# Mutating a minibinder against an IF-2 domain-containing protein

The target is the translation initiation factor IF-2 domain-containing protein from Candidatus Woesebacteria.

Target sequence: MGKLKEGEIAVFLKAESLGSLEALLGSLPAGIIVVGAGAGDVSQSDVLNAKSLNARIFAFEVAVSANVAKLAESEGLHIEKFEVIYKLLERLGELLKKGQIEILGKAEILVTFPFNNKKVAGCKALEGKISKNDLIIVKRGEKEIGMARAVSMKRQKNELTEAKAGEEFGVIFEPQLDFEIGDVLVSVRK

Starting binder: SERLRRAEEAIRASLRRNPALARRGHKEIGESIVRFVRAEYPDAGEDFLESIYRMTVRELERLAQ

This is the structural model for those sequences.
């Protein structure tokens, strides 16, 4: 499978029947690239194929067993289930609008300190992970304060490359943002 | 020292401006802030660190009311 164009989303489709699959294929919004499709429940083979094609799995009116879901999680693969076609299409539309942004982790700012001409944020990771050089969106409630790179991460003066959920870390941003205690960091991939 | 006093007031002011943390475990937040303060100000005495802890928990309790 070749490279995707900017904004395109690769998907692997599973539907209850060939008829349902054809209806789904005929309704896809522009920008969705179908890299695989089939009828029936999602299999471990589907997960591995979708992973190799760097695609998300969309499952329409089919099952995903606990074993298949666990395999997908271990491979970092997204499987999304739907019972209503327009909900699936809405989700695809949302991904296309946000499709350049994947959330990798979140953290909360607990304290700030001055550091030369910059400000250090003392944080605790809430979910996923935050990695050095990630693109970070800083939010205050629903408001986006700004975007920056996590150019330095430390824990008790030691350099870090990442912080997982529950871990504390200090971070310096470039550019410097006007962050405050209680702000949420959202690490994203674009 | 003046540096430590400024840090204490900055933390107090930030807690008052941003009550979101008041819904969290107050003692846990206080302990986390003390760990960050200790790391950033390694020569801070234990009396100062305890003052930061008590101030943090008290402010969070007040904001939670």
């Amino acid at each position: 499978m070749g490279k995707l164009k900017e904004g395109e989303i690769a998907v692997f489709l599973k539907a209850e029947s060939l008829g349902s699959l054809e209806a789904l294929l005929g309704s896809l919004p522009a920008g969705i690239i179908v890299v695989g499709a089939g009828a029936g429940d999602v299999s471990q083979s589907d997960v591995l194929n979708a992973k190799s094609l760097n695609a998300r799995i969309f499952a329409f009116e089919v099952a995903v067993s606990a074993n298949v879901a666990k395999l997908a999680e271990s491979e970092g693969l997204h499987i999304e289930k739907f019972e209503v076609i327009y909900k699936l299409l809405e989700r695809l539309g949302e991904l296309l609008k946000k499709g350049q942004i994947e959330i990798l982790g979140k953290a909360e700012i607990l304290v700030t300190f001055p550091f030369n001409n910059k400000k250090v944020a003392g944080c605790k990771a809430l979910e996923g992970k935050i990695s050095k050089n990630d693109l970070i969106i800083v939010k205050r409630g629903e408001k986006e304060i700004g975007m920056a790179r996590a150019v330095s991460m430390k824990r008790q003066k030691n350099e870090l490359t990442e912080a997982k959920a529950g871990e504390e870390f200090g971070v310096i941003f470039e550019p410097q943002l006007d962050f405050e205690i209680g702000d949420v960091l959202v690490s994203v991939r674009k | 020292s003046e540096r430590l006093r400024r840090a204490e007031e900055a933390i107090r002011a930030s807690l008052r401006r941003n009550p979101a943390l008041a819904r969290r475990g107050h003692k846990e937040i206080g302990e986390s802030i003390v760990r960050f303060v200790r790391a950033e100000y390694p020569d801070a005495g234990e009396d100062f660190l305890e003052s930061i802890y008590r101030m943090t928990v008290r402010e969070l309790e007040r904001l939670a009311q």

Nothing here was measured: structures and outcomes alike are computed predictions.

## Candidate 1: Ala39→Asp and Tyr41→Met

In the starting binder, our first reference, Ala39 in helix 3 grazes target Gln156 and Lys157, while Tyr41 in the following loop rests on target Phe113. The mutations are predicted to render the binder less potent. The variant cannot be placed reliably, so its contacts are unknown, though losing an aromatic partner for Phe113 may contribute. The reference stays.

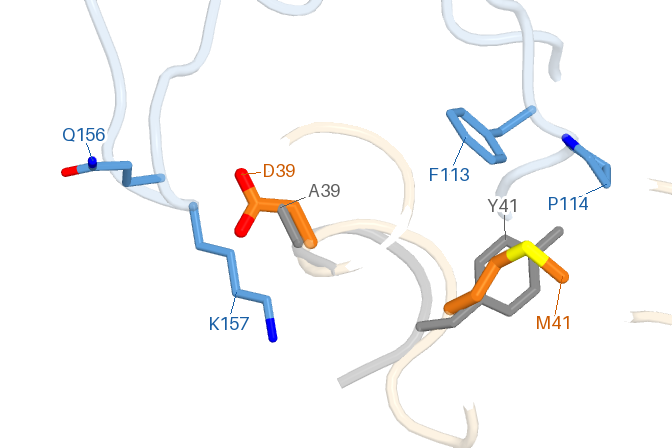
Ala39→Asp and Tyr41→Met near target Phe113, Gln156 and Lys157, with old side chains gray, new ones orange and target residues blue. Here and below, any dashes link polar atoms that lie close in one sampled model; the text counts only contacts that most of the models share.

## Candidate 2: Glu40→Ala and Tyr41→Trp

Binder Glu40, in helix 3, and Tyr41 both lie against target Phe113. This variant is expected to bind less strongly and is dropped. Its position is uncertain, but alanine offers less packing surface, and tryptophan may not fit where tyrosine does.

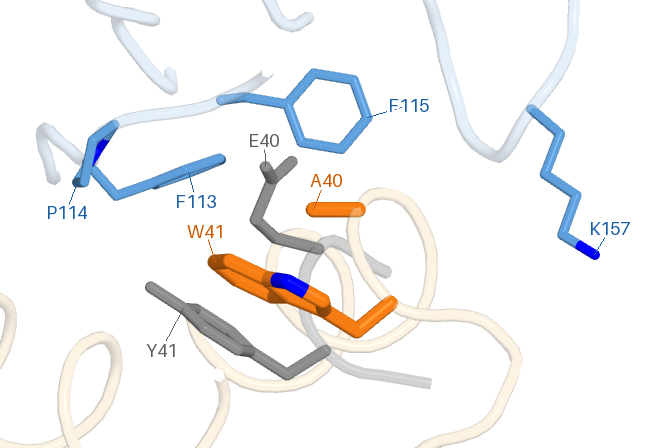
Glu40→Ala and Tyr41→Trp beside target Phe113, Pro114 and Phe115.

## Candidate 3: Asn18→Met and Ser32→Leu

The binder's loop residue Asn18 hydrogen-bonds to target Glu180 and touches Ile181; binder Ser32, in helix 3, hydrogen-bonds to target Glu168. Predicted affinity is severely compromised, so the reference stands. No dependable pose emerges, perhaps because neither hydrophobic replacement can donate a hydrogen bond to glutamate.

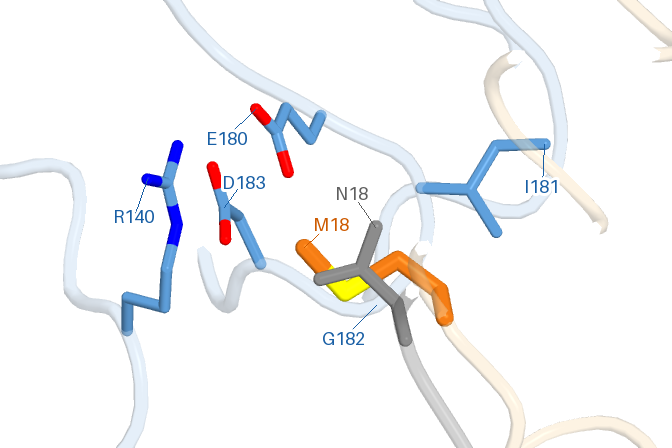
Asn18→Met near target Arg140, Glu180 and Ile181.

## Candidate 4: Ser32→Asp and Phe36→Arg

Binder Ser32 bonds to target Glu168. One helical turn along, Phe36 nestles among target Val111, Phe113, Gly122, Cys123, Glu168 and Phe169. Modelled with the target, the variant seems a much weaker binder and is discarded. Its contacts are unresolved. Aspartate may repel Glu168, and arginine would bring a charge into a largely nonpolar patch.

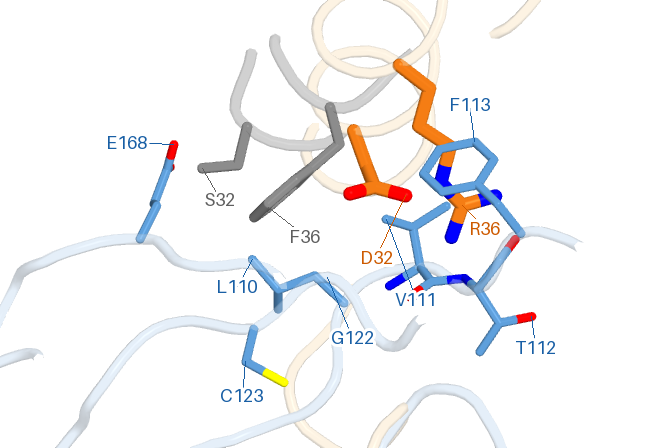
Ser32→Asp and Phe36→Arg laid onto the reference pose, with target Val111, Phe113, Cys123 and Glu168.

## Candidate 5: Ser14→Val and Glu28→Asp

Binder Ser14, in helix 1, touches target Ile181, and binder Glu28, in helix 3, forms a salt bridge with target Lys124. Computed affinity after these mutations is greatly reduced, and neither is kept. The binding geometry is unclear. Aspartate may be too short for the bridge, or branched valine may crowd its neighbours.

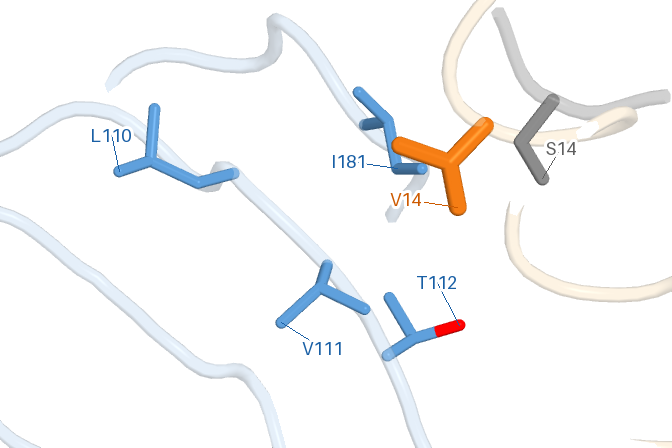
Ser14→Val laid onto the reference pose, near target Thr112 and Ile181.

## Candidate 6: Leu21→Ile and Arg35→His

Binder Leu21, in helix 2, contacts target Glu108, Leu110 and Ile181, while binder Arg35, in helix 3, pairs with target Glu168. The mutations render the binder less potent in the prediction and are set aside. No trustworthy placement results. Histidine, shorter and mostly neutral, probably replaces arginine poorly in a salt bridge, and isoleucine's different branching may disturb packing.

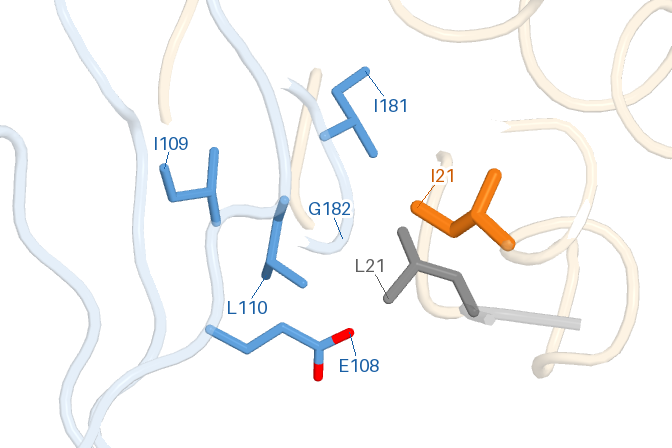
Leu21→Ile among target Glu108, Leu110 and Ile181.

## Candidate 7: Glu28→Met and Ser32→Gly

Binder Glu28 and Ser32 make polar links to target Lys124 and Glu168, respectively. The variant is expected to bind far less strongly, leaving the reference unchanged. Its pose is uncertain, plausibly because neither replacement can make those links and glycine tends to loosen helices.

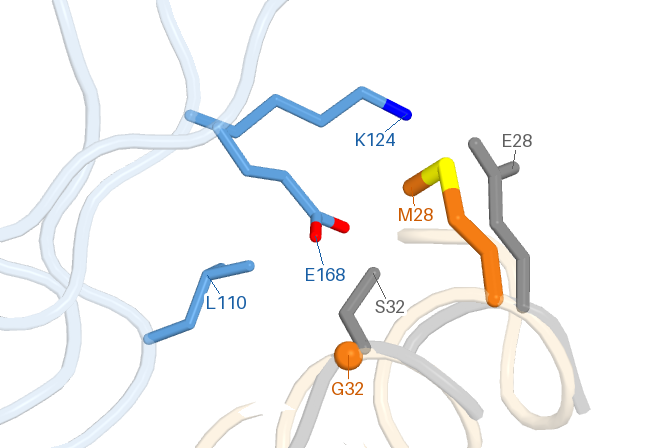
Glu28→Met and Ser32→Gly laid onto the reference pose, with target Leu110, Lys124 and Glu168.

## Candidate 8: Asn18→Asp and Glu28→Ile

Binder Asn18 hydrogen-bonds to target Glu180, and binder Glu28 pairs with target Lys124. Predicted affinity is heavily compromised, and the candidate is dropped. It has no reliable bound arrangement. Aspartate would set one negative charge beside another, while isoleucine cannot form a salt bridge; either could matter.

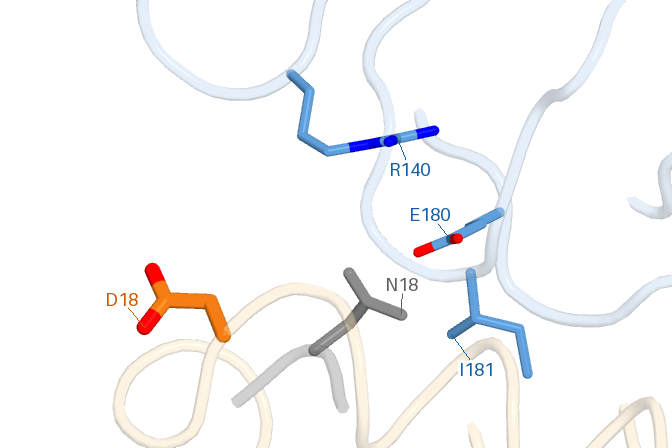
Asn18→Asp laid onto the reference pose, near target Arg140, Glu180 and Ile181.

## Candidate 9: Asn18→His and Glu40→Phe

Binder Asn18 meets target Glu180 and Ile181, whereas binder Glu40 touches only target Phe113. In the modelled complex, this variant appears to be a much stronger binder, and it becomes the reference.

His18 lies against Glu180 and Ile181. Phe40 reaches across the target's strands to Phe113, Phe115, Val120, Lys154, Gly170 and Ile172. This mostly hydrophobic surface probably suits an aromatic ring better than a carboxylate, which is costly to remove from water. Because the mutations arrive together, however, neither can take sole credit.

The binder also shifts. Its Ala10 and Ile11 gain contacts with target Pro114 and Phe113, respectively, its Ser14 hydrogen-bonds to target Thr112, and its Leu21 leaves target Leu110.

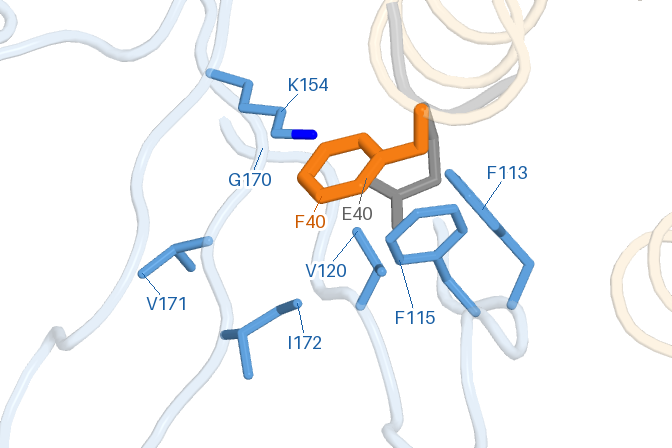
Glu40→Phe, with the old binder laid onto the new pose, among target Phe113, Phe115, Val120 and Ile172.

## Candidate 10: His18→Asn and Ser32→Val

Binder His18, beside target Glu180 and Ile181, reverts to asparagine, while Ser32, bonded to target Glu168, becomes valine. Predicted affinity is sharply reduced, so His18 and Ser32 stay. Asn18 touches only Ile181, and Val32 meets Glu168 without a hydrogen bond. Binder Phe36 and Phe40 also lose touch with target Leu110 and Ile172, respectively, suggesting that the cost may extend beyond the mutated sites.

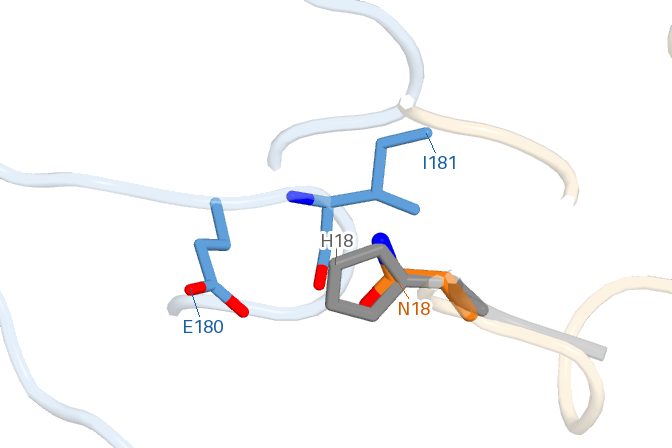
His18→Asn beside target Glu180 and Ile181.

## Candidate 11: Val37→Ile and Tyr41→Arg

Binder Val37, in helix 3, touches target Phe113. In this reference, binder Tyr41 contacts target Phe113 and Phe115 and hydrogen-bonds to the Pro114 backbone. The variant is predicted to bind much less strongly and is rejected. Its placement is unreliable. Arginine may substitute poorly for a ring among aromatic neighbours, and the larger isoleucine could crowd Phe113.

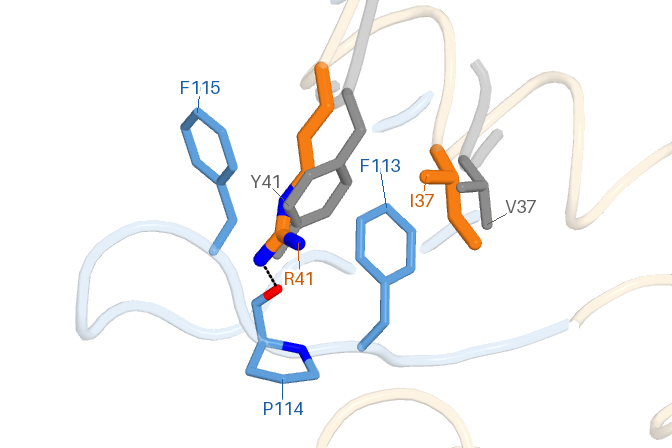
Val37→Ile and Tyr41→Arg near target Phe113, Pro114 and Phe115.

## Candidate 12: Ala10→Val and Arg35→Lys

Binder Ala10, in helix 1, rests on target Pro114, and binder Arg35 forms a salt bridge with target Glu168. Modelled affinity is compromised, so the reference holds. Val10 and Lys35 preserve both interactions, so the contacts do not explain the decline.

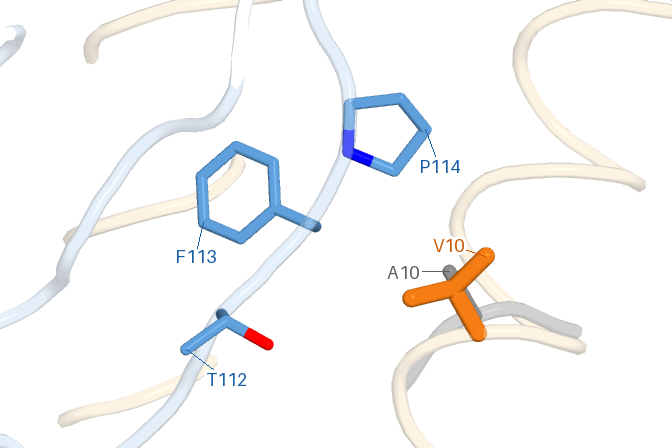
Ala10→Val beside target Thr112, Phe113 and Pro114.

## Candidate 13: His18→Phe and Arg24→Gln

Binder His18 contacts target Glu180 and Ile181, and the binder's loop residue Arg24 forms a salt bridge with target Glu108. The mutations are predicted to render the binder far less potent and are not retained. Phe18 keeps the same neighbours, but Gln24 only brushes Glu108. The lost charge pair is a plausible cause, as is phenylalanine's lack of polar atoms beside Glu180.

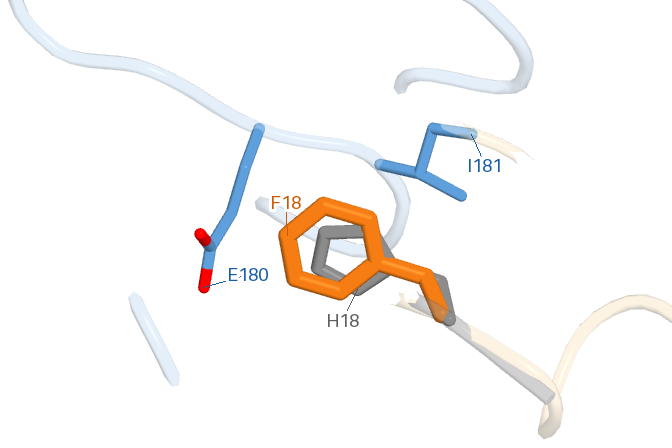
His18→Phe next to target Glu180 and Ile181.

## Candidate 14: Arg24→Tyr and Ser32→Arg

Binder Arg24 pairs with target Glu108, and binder Ser32 bonds to target Glu168. This variant is expected to bind far less strongly and is discarded. Tyr24 makes no lasting target contact. Arg32 touches target Leu110 and bridges to Glu168, but sits near the target's positive Lys124. That repulsion and the lost Glu108 bridge may outweigh the gains, which include binder Ala7 meeting target Pro114.

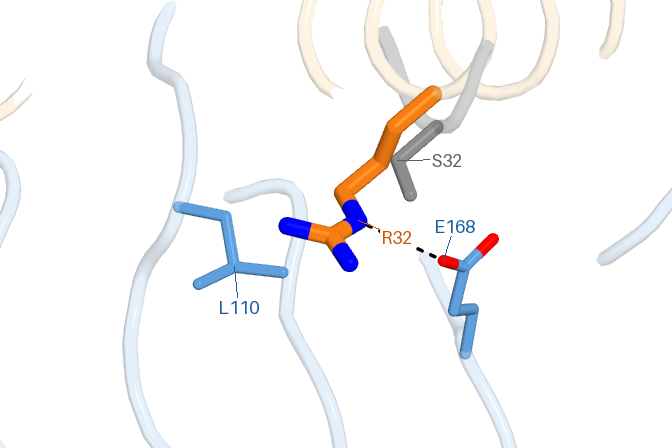
Ser32→Arg with target Leu110 and Glu168.

## Candidate 15: Arg35→His and Pro42→Phe

Binder Arg35 pairs with target Glu168, while the binder's loop residue Pro42 leans on target Lys157. Computed affinity is greatly reduced, and the reference remains. His35 scarcely reaches Glu168, and Phe42 finds no stable target partner. The binder shifts: its Leu63 meets target Glu180, but its Ala10 leaves target Pro114 and its Ile11 leaves target Val111 and Phe113. Losing the original contacts may thus unseat helix 1 as well.

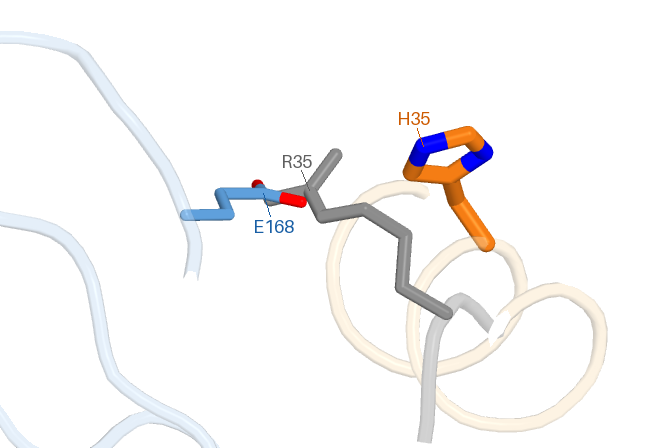
Arg35→His near target Glu168, with the old binder laid onto the new pose.

## Candidate 16: Asp47→Glu and Ile52→Leu

Binder Asp47 and Ile52 sit in helix 4, and neither consistently touches the target. Modelled in complex, the variant seems a stronger binder and becomes the reference. The new residues make no persistent target contact either, so the interface offers no explanation. Glutamate and leucine generally favour helices more than the residues they replace, which might steady the fold.

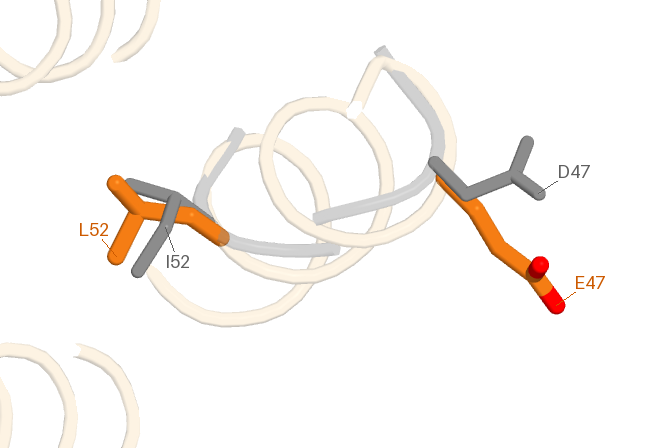
Asp47→Glu and Ile52→Leu, with no target residue close enough to draw.

## The resulting design

Candidate 16 is the best design overall. It carries Asn18→His, Glu40→Phe, Asp47→Glu and Ile52→Leu, and is predicted to bind much more strongly than the starting binder.

Final sequence: SERLRRAEEAIRASLRRHPALARRGHKEIGESIVRFVRAFYPDAGEEFLESLYRMTVRELERLAQ

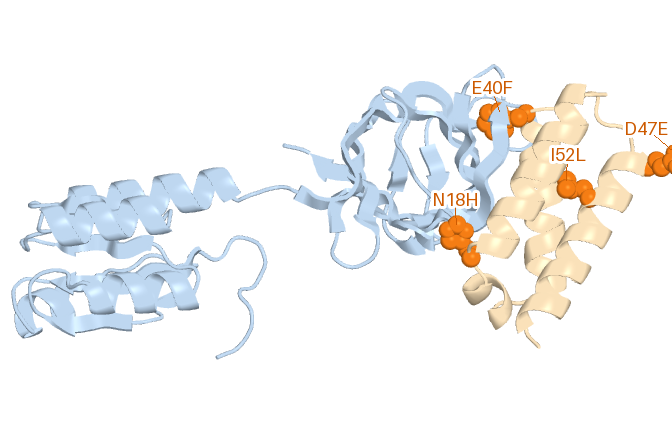
The final complex, with the target pale blue, the binder pale orange and side chains that differ from the start as orange spheres.

## What this target wants from a binder

The predictions favour an aromatic and hydrophobic centre over the target's strands around Val111, Phe113 and Phe115. Binder Phe36, Phe40 and Tyr41 supply the rings, supported by Ile11, Ile33 and Val37. Small residues at binder positions 10 and 14 fit beside target Pro114 and Thr112, while binder Leu21 and Pro42 rest on target Ile181 and Lys157.

Around this centre, they favour polar partners for the target's glutamates: binder Arg24 for Glu108, Ser32 and Arg35 for Glu168, and His18 for Glu180, to which it hydrogen-bonds in the final model. Away from the interface, binder Glu47 and Leu52 are favoured as a pair.

They argue against putting arginine in place of the central rings, placing acids beside target Glu168 or Glu180, and giving up the binder's salt bridges or its Ser32 hydroxyl. Every candidate changes two residues, so these preferences are inferences from pairs rather than isolated effects.